The target is the type IV secretion system putative lipoprotein VirB7, and the binder is a 90-residue minibinder.

Target sequence: MKKMILILGMALTLTACQKLPEPVCYGRAMVGGVDTGVPIYAIKKEGHYTLYRAGSVFNWRWVGSGAFTSLSSCPKI

Starting binder sequence: SKKVQKLKKKFQKKLDSLKKEVDKKDSKELKLYYEMFKNNINQQLKDLERMIQEGKAEGASEAEEDALIAIIEADMNEIIQMLKEMIAAQ

In silico complex, binder last:
Amino acid sequence: MKKMILILGMALTLTACQKLPEPVCYGRAMVGGVDTGVPIYAIKKEGHYTLYRAGSVFNWRWVGSGAFTSLSSCPKI
Amino acid sequence: SKKVQKLKKKFQKKLDSLKKEVDKKDSKELKLYYEMFKNNINQQLKDLERMIQEGKAEGASEAEEDALIAIIEADMNEIIQMLKEMIAAQ
Repeated sequence: MKKMILILGMALTLTACQKLPEPVCYGRAMVGGVDTGVPIYAIKKEGHYTLYRAGSVFNWRWVGSGAFTSLSSCPKI
Repeated sequence: SKKVQKLKKKFQKKLDSLKKEVDKKDSKELKLYYEMFKNNINQQLKDLERMIQEGKAEGASEAEEDALIAIIEADMNEIIQMLKEMIAAQ
């Protein structure tokens, strides 16, 4: 369909992710008082900040290490 | 921080405007997505404030803070765009 702005939309963002690589690692986070595994798909440095591209409850957003109770399975960069 | 408070106000206005459109559609499913995306934005703003405070303690420069804010704002803009497209698809 000509409205391939779907690439910019949520459905196509999720569809573009149909070729999503396997998670790089799993973080642990408290979700409603439950320690939950969260897939992490990318890690990057922005100066002093380390950002994690987290799925599940974080909905494919960049978040900091403080969002997690543990990142022990993640590579340090 | 003042920059994060400005961002909070900016996105609250965007969410309020979209809430009116969501309410017009009278769709339970759309209302659930609206609340989920609103929560995602609010959570990202809290995380951003935490990162900025931690970064100041670690010696992060204002330029580094601005770059971080731009990254997080881009994420929140994507959330807003997804919600707009869902509303239009109803």

The structures described here are computed models, and the effect of each mutation is likewise judged by calculation from the modelled interface, not by experiment.

### Candidate 1: E64→M

E64 sits on helix 3 of the binder. In the parent, here the starting design, it lies against G47 and H48 of the target, and its side chain hydrogen-bonds to both the backbone and the side chain of H48. The E64→M variant is predicted to be a far weaker binder than the parent, which is kept. The model gives no reliable placement for M64. A likely reason is that methionine, uncharged and nonpolar, cannot replace glutamate's hydrogen bonds to H48.

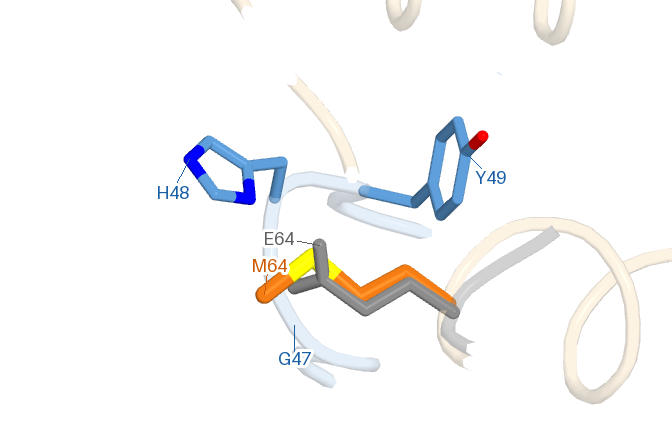
E64→M on binder helix 3, with the old side chain in gray, the new one in orange and target residues G47, H48 and Y49 in blue. Only one of the repeated predictions is pictured each time, with dashes for its possible hydrogen bonds; some don't hold up in repeat predictions, and the text doesn't count them.

### Candidate 2: E65→R/I72→L

Both mutations fall on helix 3. E65 only grazes the target's Y49, while I72 rests against W62. With E65→R/I72→L, the binder's hold on the target is predicted to loosen, and the parent stands. R65 now lies against Y49 and L72 still covers W62, but the binder shifts. The backbone of M51 gains a hydrogen bond to Y49, while M51 loses its packing on L51 and the side chain of D47 loses its hydrogen bond to the backbone of G64. The new contact at Y49 may cost more than it brings, though the pair cannot be separated here.

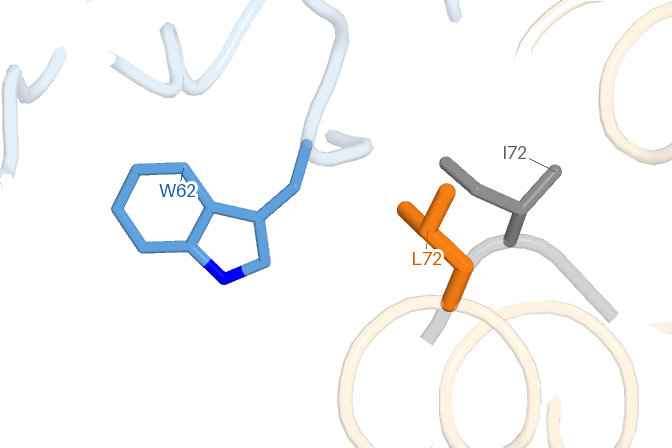
I72→L on binder helix 3, beside W62 of the target.

### Candidate 3: L68→K

L68, on helix 3, packs against Y49 and L51, a largely nonpolar part of the target's surface. With L68→K, the binder appears in the modelling to bind the target far less tightly, so the parent is retained. No dependable position emerges for K68. The probable difficulty is polarity: lysine brings a positive charge to a place where leucine offers a purely nonpolar surface.

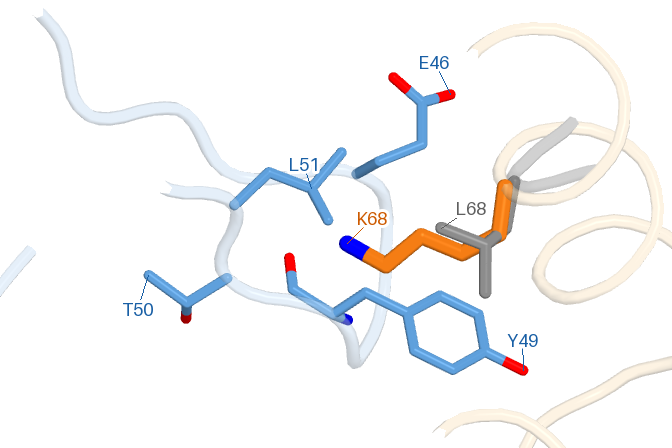
L68→K on binder helix 3, facing E46, Y49, T50 and L51 of the target.

### Candidate 4: E65→M

This candidate returns to E65, the helix 3 residue that only brushes Y49, and changes it alone. With E65→M in place, the target is predicted to be engaged worse than by the parent, which remains unchanged. M65 packs on Y49, and M51 again gains a backbone hydrogen bond to that residue. The binder shifts as it did with R65, however: M51 leaves L51, and the side chains of D47 and D75 lose their hydrogen bonds to the backbones of G64 and W62. A larger contact at Y49 seems not to repay those losses.

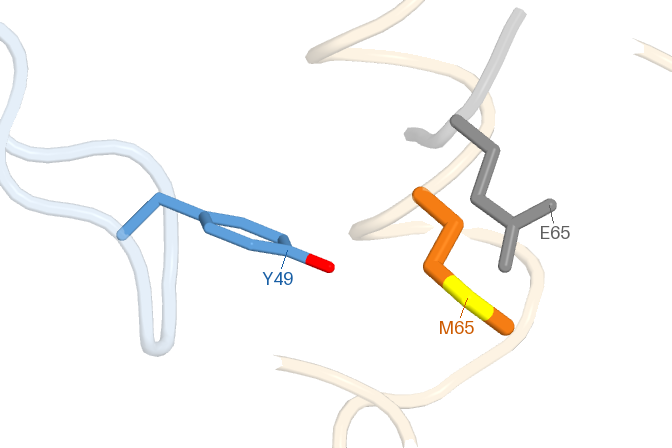
E65→M on binder helix 3, next to Y49 of the target.

### Candidate 5: A60→S/E85→N

A60 lies in the loop between helices 2 and 3 and packs on the target's H48 and Y49. E85, far along helix 3, barely reaches I5. The A60→S/E85→N variant is predicted to be a weaker binder than the parent, and neither mutation is carried forward. Neither new side chain is placed with confidence. Serine is more polar than alanine and may suit the contact with Y49 less well, but the loss cannot be assigned to either mutation.

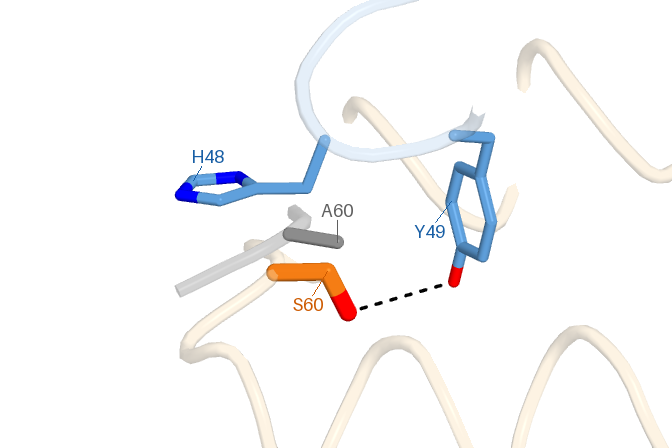
A60→S in the binder's loop, near H48 and Y49 of the target.

### Candidate 6: A67→L/E78→D

A67 and E78 are both on helix 3. The first packs on the target's E46; the second lightly touches R53. With A67→L/E78→D, the hold of the binder on the target is predicted to loosen, and the parent is kept. L67 merely grazes E46, and D78 touches R61 in place of R53, again lightly. Leucine's extra bulk may fit poorly where alanine sits close, although the shorter acid at 78 could also contribute.

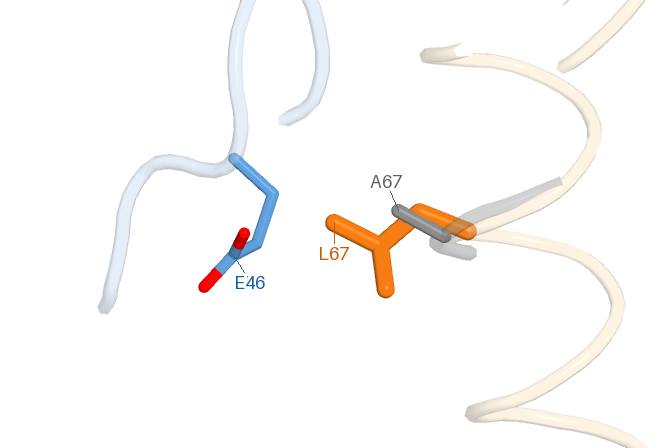
A67→L on binder helix 3, opposite E46 of the target.

### Candidate 7: Q44→D

Q44, on helix 2, packs on the target's R61, and its side chain hydrogen-bonds to the backbone of W62. With Q44→D, the binder appears in the modelling to bind the target more tightly, and the mutation is carried into a new parent. D44 stays against R61 and forms a salt bridge with it, in place of the bond to W62. Nearby, the backbone of N40 and the side chain of Q43 each gain a hydrogen bond to R61. Placing a negative charge beside the arginine is the likely benefit.

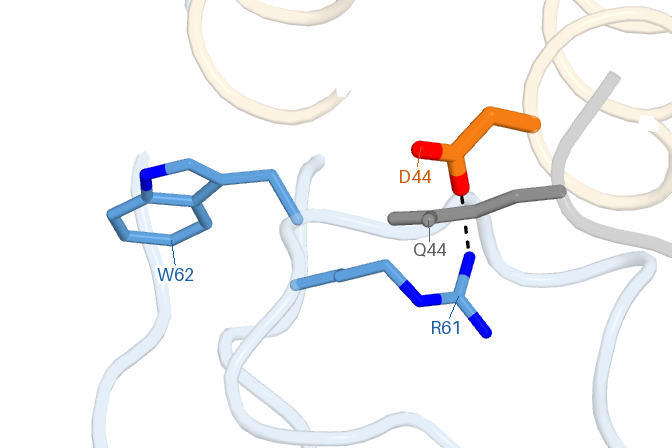
Q44→D on binder helix 2, with R61 and W62 of the target.

### Candidate 8: M51→L/E64→W

M51, on helix 2, packs on Y49, L51 and G64 of the target. E64, on helix 3, keeps its contacts with G47 and H48, including the hydrogen bonds to H48. With M51→L/E64→W in place, the target is predicted to be engaged far worse than by the parent, which carries on with D44. Neither new residue has a trustworthy position. Tryptophan is large and lacks glutamate's charge, which fits the earlier result at position 64, but the share due to L51 is unknown.

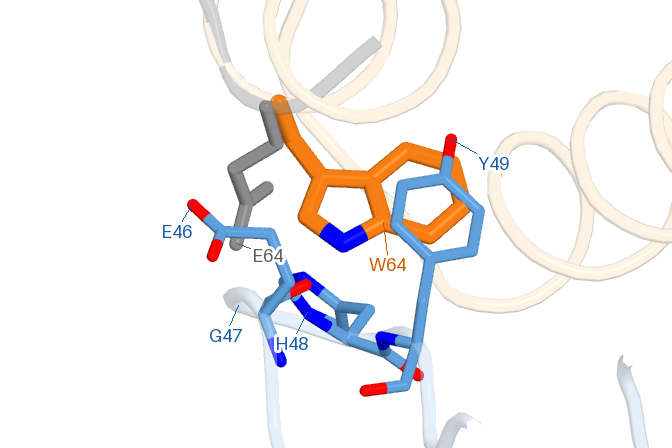
E64→W on binder helix 3, facing E46, G47, H48 and Y49 of the target.

### Candidate 9: I79→T

I79 sits on helix 3, where in the current parent it only lightly touches the target's R61. The I79→T variant is predicted to be a stronger binder than the parent, and T79 joins D44 in the new one. T79 itself still does no more than graze R61, but the side chain of N40 gains a hydrogen bond to that arginine. A smaller, polar residue may suit these charged surroundings better than isoleucine, though the contacts explain the gain only in part.

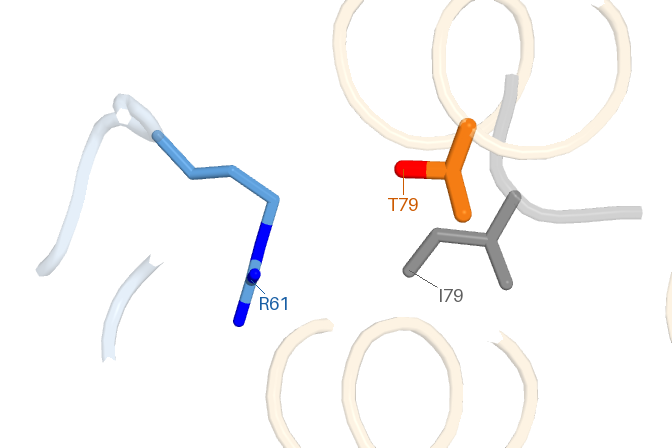
I79→T on binder helix 3, beside R61 of the target.

### Candidate 10: E58→N

E58 lies on helix 2 and meets the target through its backbone, which hydrogen-bonds to H48. With E58→N, the binder's hold on the target is predicted to be essentially unchanged, and the parent keeps E58. N58 makes the same backbone hydrogen bond. Since the side chain takes no part in that contact, exchanging it plausibly matters little.

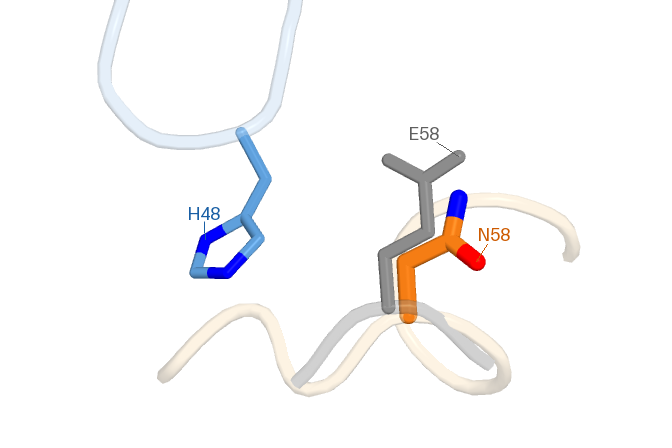
E58→N on binder helix 2, near H48 of the target.

### Candidate 11: M82→Y

M82, on helix 3, has only a faint contact with the target's N59 in the current parent. With M82→Y, the binder appears in the modelling to bind the target about as tightly as before, and M82 is retained. Y82 finds no lasting contact of its own. With so little contact to lose, the small effect is unsurprising; the added aromatic ring simply finds no partner.

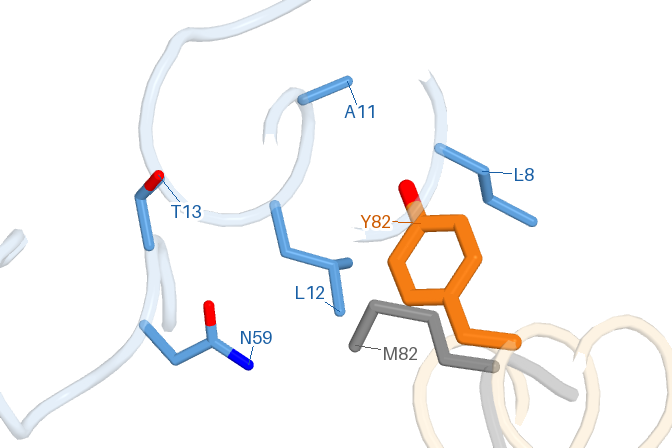
M82→Y on binder helix 3, with L8, A11, L12, T13 and N59 of the target.

### Candidate 12: Q43→M/L68→M

Q43, on helix 2, lightly touches the target's R61, while L68, on helix 3, packs on Y49 and L51. With Q43→M/L68→M in place, the target is predicted to be engaged better than by the parent, and both mutations are carried forward alongside D44 and T79. M68 keeps the packing on Y49 and L51, and M43 grazes V57. Around R61, the backbone of D75 and the side chain of T79 gain hydrogen bonds, while N40 loses its own. Methionine keeps position 68 nonpolar, which may be why the change is accepted there, but the gain belongs to the pair.

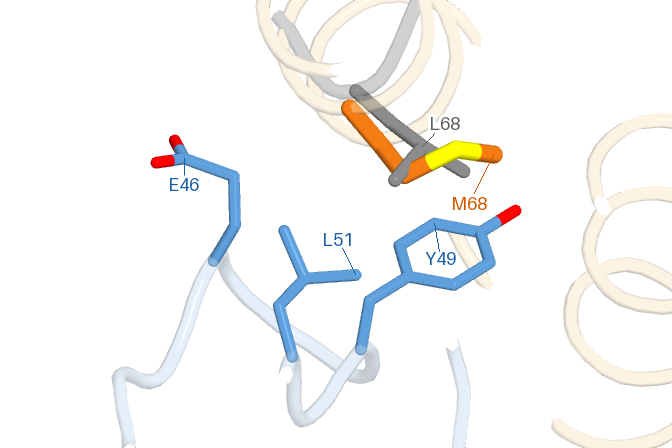
L68→M on binder helix 3, against E46, Y49 and L51 of the target.

### Candidate 13: R50→M/M68→Q

R50, on helix 2, packs on the target's G66, and its side chain hydrogen-bonds to that residue's backbone. M68, on helix 3, covers Y49 and L51. The R50→M/M68→Q variant is predicted to be a far weaker binder than the parent, which is left as it was. The model settles on no reliable position for either residue. Methionine cannot make arginine's hydrogen bond, and glutamine puts a polar group against a nonpolar patch; either could be responsible.

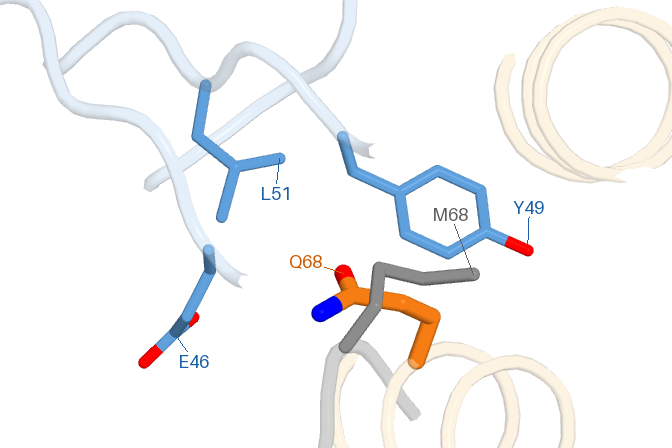
M68→Q on binder helix 3, facing E46, Y49 and L51 of the target.

### Candidate 14: M43→F/E64→I

M43, on helix 2, barely touches the target's V57. E64, on helix 3, packs on G47 and H48 and hydrogen-bonds to H48. With M43→F/E64→I, the hold of the binder on the target is predicted to loosen greatly, and the parent stays. Neither replacement is confidently placed. Isoleucine, like methionine before it, has no group to hydrogen-bond with H48, a plausible cause, although F43 may add to the loss.

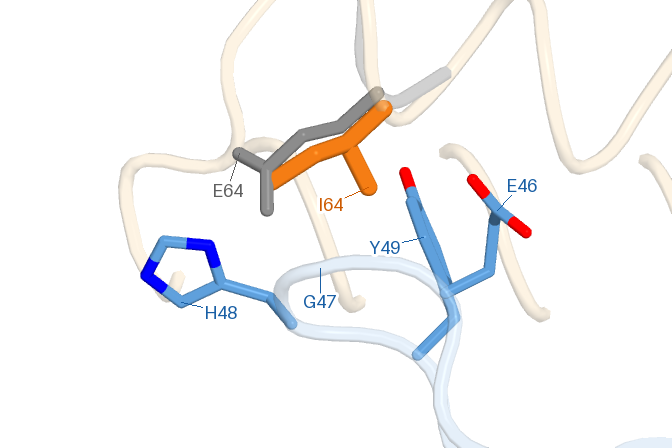
E64→I on binder helix 3, facing E46, G47, H48 and Y49 of the target.

### Candidate 15: I52→Y/E54→D

Both residues are on helix 2 and at the margin of the interface: I52 lightly touches the target's Y49, and E54 lightly touches G66. With I52→Y/E54→D, the binder appears in the modelling to bind the target less tightly, so neither mutation is kept. Y52 still only brushes Y49, and D54 has no lasting contact. These small differences do not explain the result.

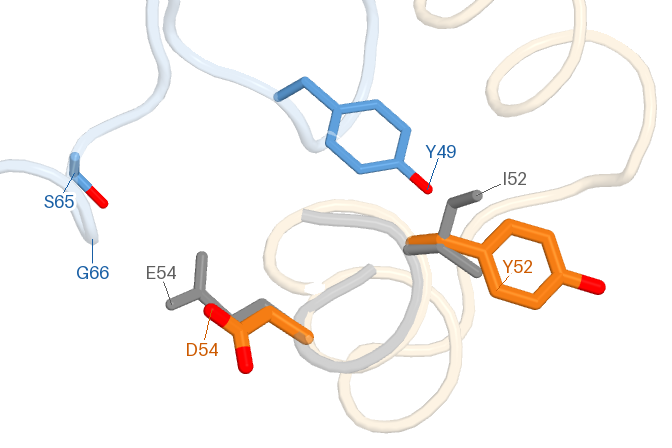
I52→Y/E54→D on binder helix 2, near Y49, S65 and G66 of the target.

### Candidate 16: E54→V

Here E54, with its slight contact to the target's G66, is changed alone. With E54→V in place, the target is predicted to be engaged about as well as by the parent, which keeps E54. V54 has no steady contact with the target. Losing the touch on G66 therefore seems to cost little, and is unlikely by itself to account for the previous candidate's loss.

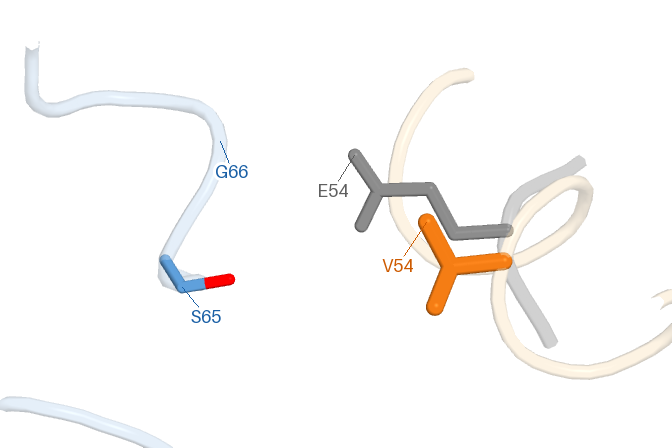
E54→V on binder helix 2, near S65 and G66 of the target.

### Candidate 17: M51→K

M51, on helix 2, packs on Y49, L51 and G64 of the target. The M51→K variant is predicted to be a far weaker binder than the parent, and M51 is retained. K51 cannot be placed dependably. As at position 68, a positive charge probably sits badly against this largely nonpolar surface.

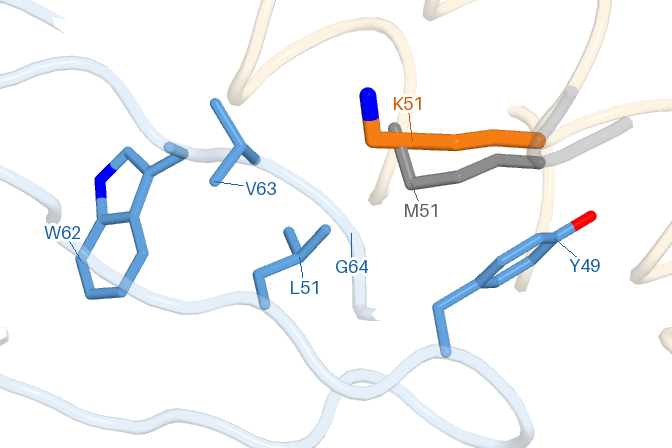
M51→K on binder helix 2, with Y49, L51, W62, V63 and G64 of the target.

### Candidate 18: E58→H

E58, on helix 2, again offers its backbone hydrogen bond to the target's H48. With E58→H, the binder's hold on the target is predicted to stay about the same, and the parent is not altered. H58 preserves the backbone bond, just as N58 does, which suggests that the side chain here has little influence.

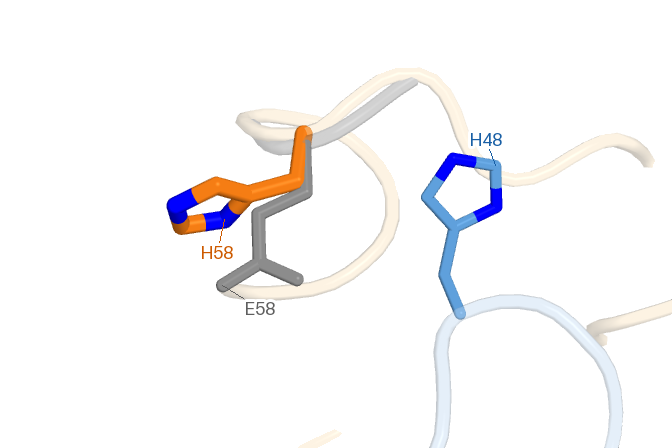
E58→H on binder helix 2, near H48 of the target.

### Candidate 19: M51→N/E85→L

M51 has its helix 2 contacts with Y49, L51 and G64 of the target; E85, on helix 3, has no steady contact in the current parent. With M51→N/E85→L, the binder appears in the modelling to bind the target about as tightly as the parent, which is retained. N51 keeps only Y49, and L85 touches nothing steadily. R50 gains packing on A67 and E64 on Y49, while I71 leaves K44 and I72 leaves W62. These gains and losses may roughly offset each other. Asparagine is polar but uncharged, which may be why it is tolerated better than lysine.

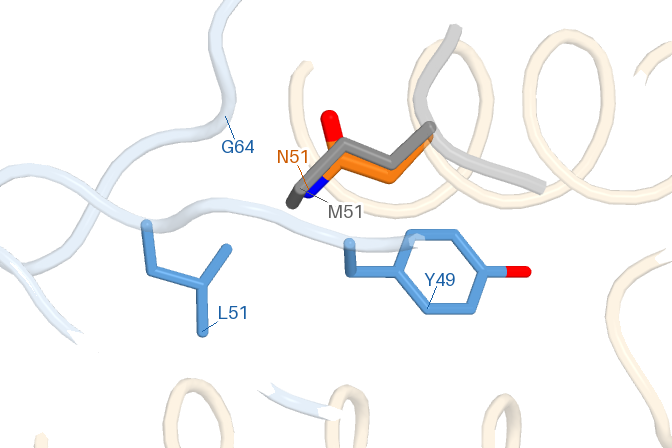
M51→N on binder helix 2, beside Y49, L51 and G64 of the target.

### The final design and what this target favors

The best design overall is the parent produced by candidate 12. It carries Q43→M, Q44→D, L68→M and I79→T, and is predicted to bind far more strongly than the starting design.

Final binder sequence: SKKVQKLKKKFQKKLDSLKKEVDKKDSKELKLYYEMFKNNINMDLKDLERMIQEGKAEGASEAEEDAMIAIIEADMNETIQMLKEMIAAQ

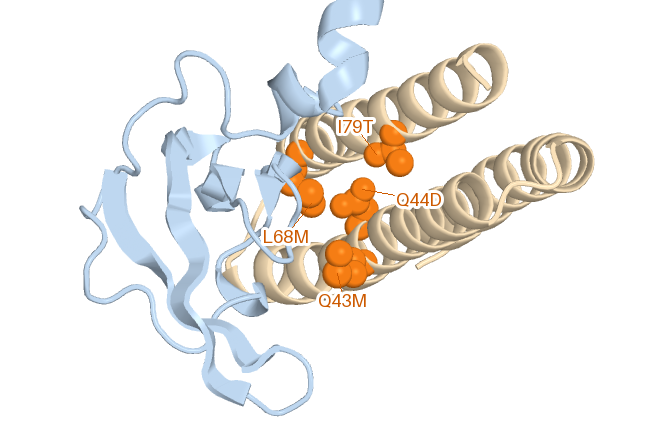
The whole final complex, with the target in pale blue, the binder in pale orange and the side chains that differ from the start as orange spheres.

The predictions favor a binder that presents two helices, each with a distinct polar and nonpolar share of the work. Around the target's R61, they favor negative charge and small polar groups. D44 supplies a salt bridge, T79 a hydrogen bond, and D75 both a backbone hydrogen bond to R61 and a salt bridge to R53. Only Q44→D and I79→T were tested singly here.

Against Y49 and L51, position 68 calls for a nonpolar side chain. Leucine and methionine both serve, lysine is strongly disfavored, and glutamine fares badly in a pair. Position 51 is less strict: lysine is strongly disfavored, but asparagine, tested together with a change at 85, is predicted to cost little.

At H48, E64 is best left alone. Methionine is far worse by itself, and tryptophan and isoleucine are far worse in pairs; all three lack glutamate's charge and its hydrogen bonds. The side chain at 58 matters much less, because that contact runs through the backbone.

D47 and R50 reach the backbones of G64 and G66 and appear worth keeping, though D47 was never changed and R50 only in a pair. Small alanines at 60 and 67 also look sensible, with the same reservation about paired mutations.

Finally, more contact is not always better. Both larger side chains tried at 65 gain packing on Y49, yet the binder shifts, loses hydrogen bonds elsewhere and is predicted to bind less well. Changes at the margin, such as E54→V and M82→Y, have little predicted effect.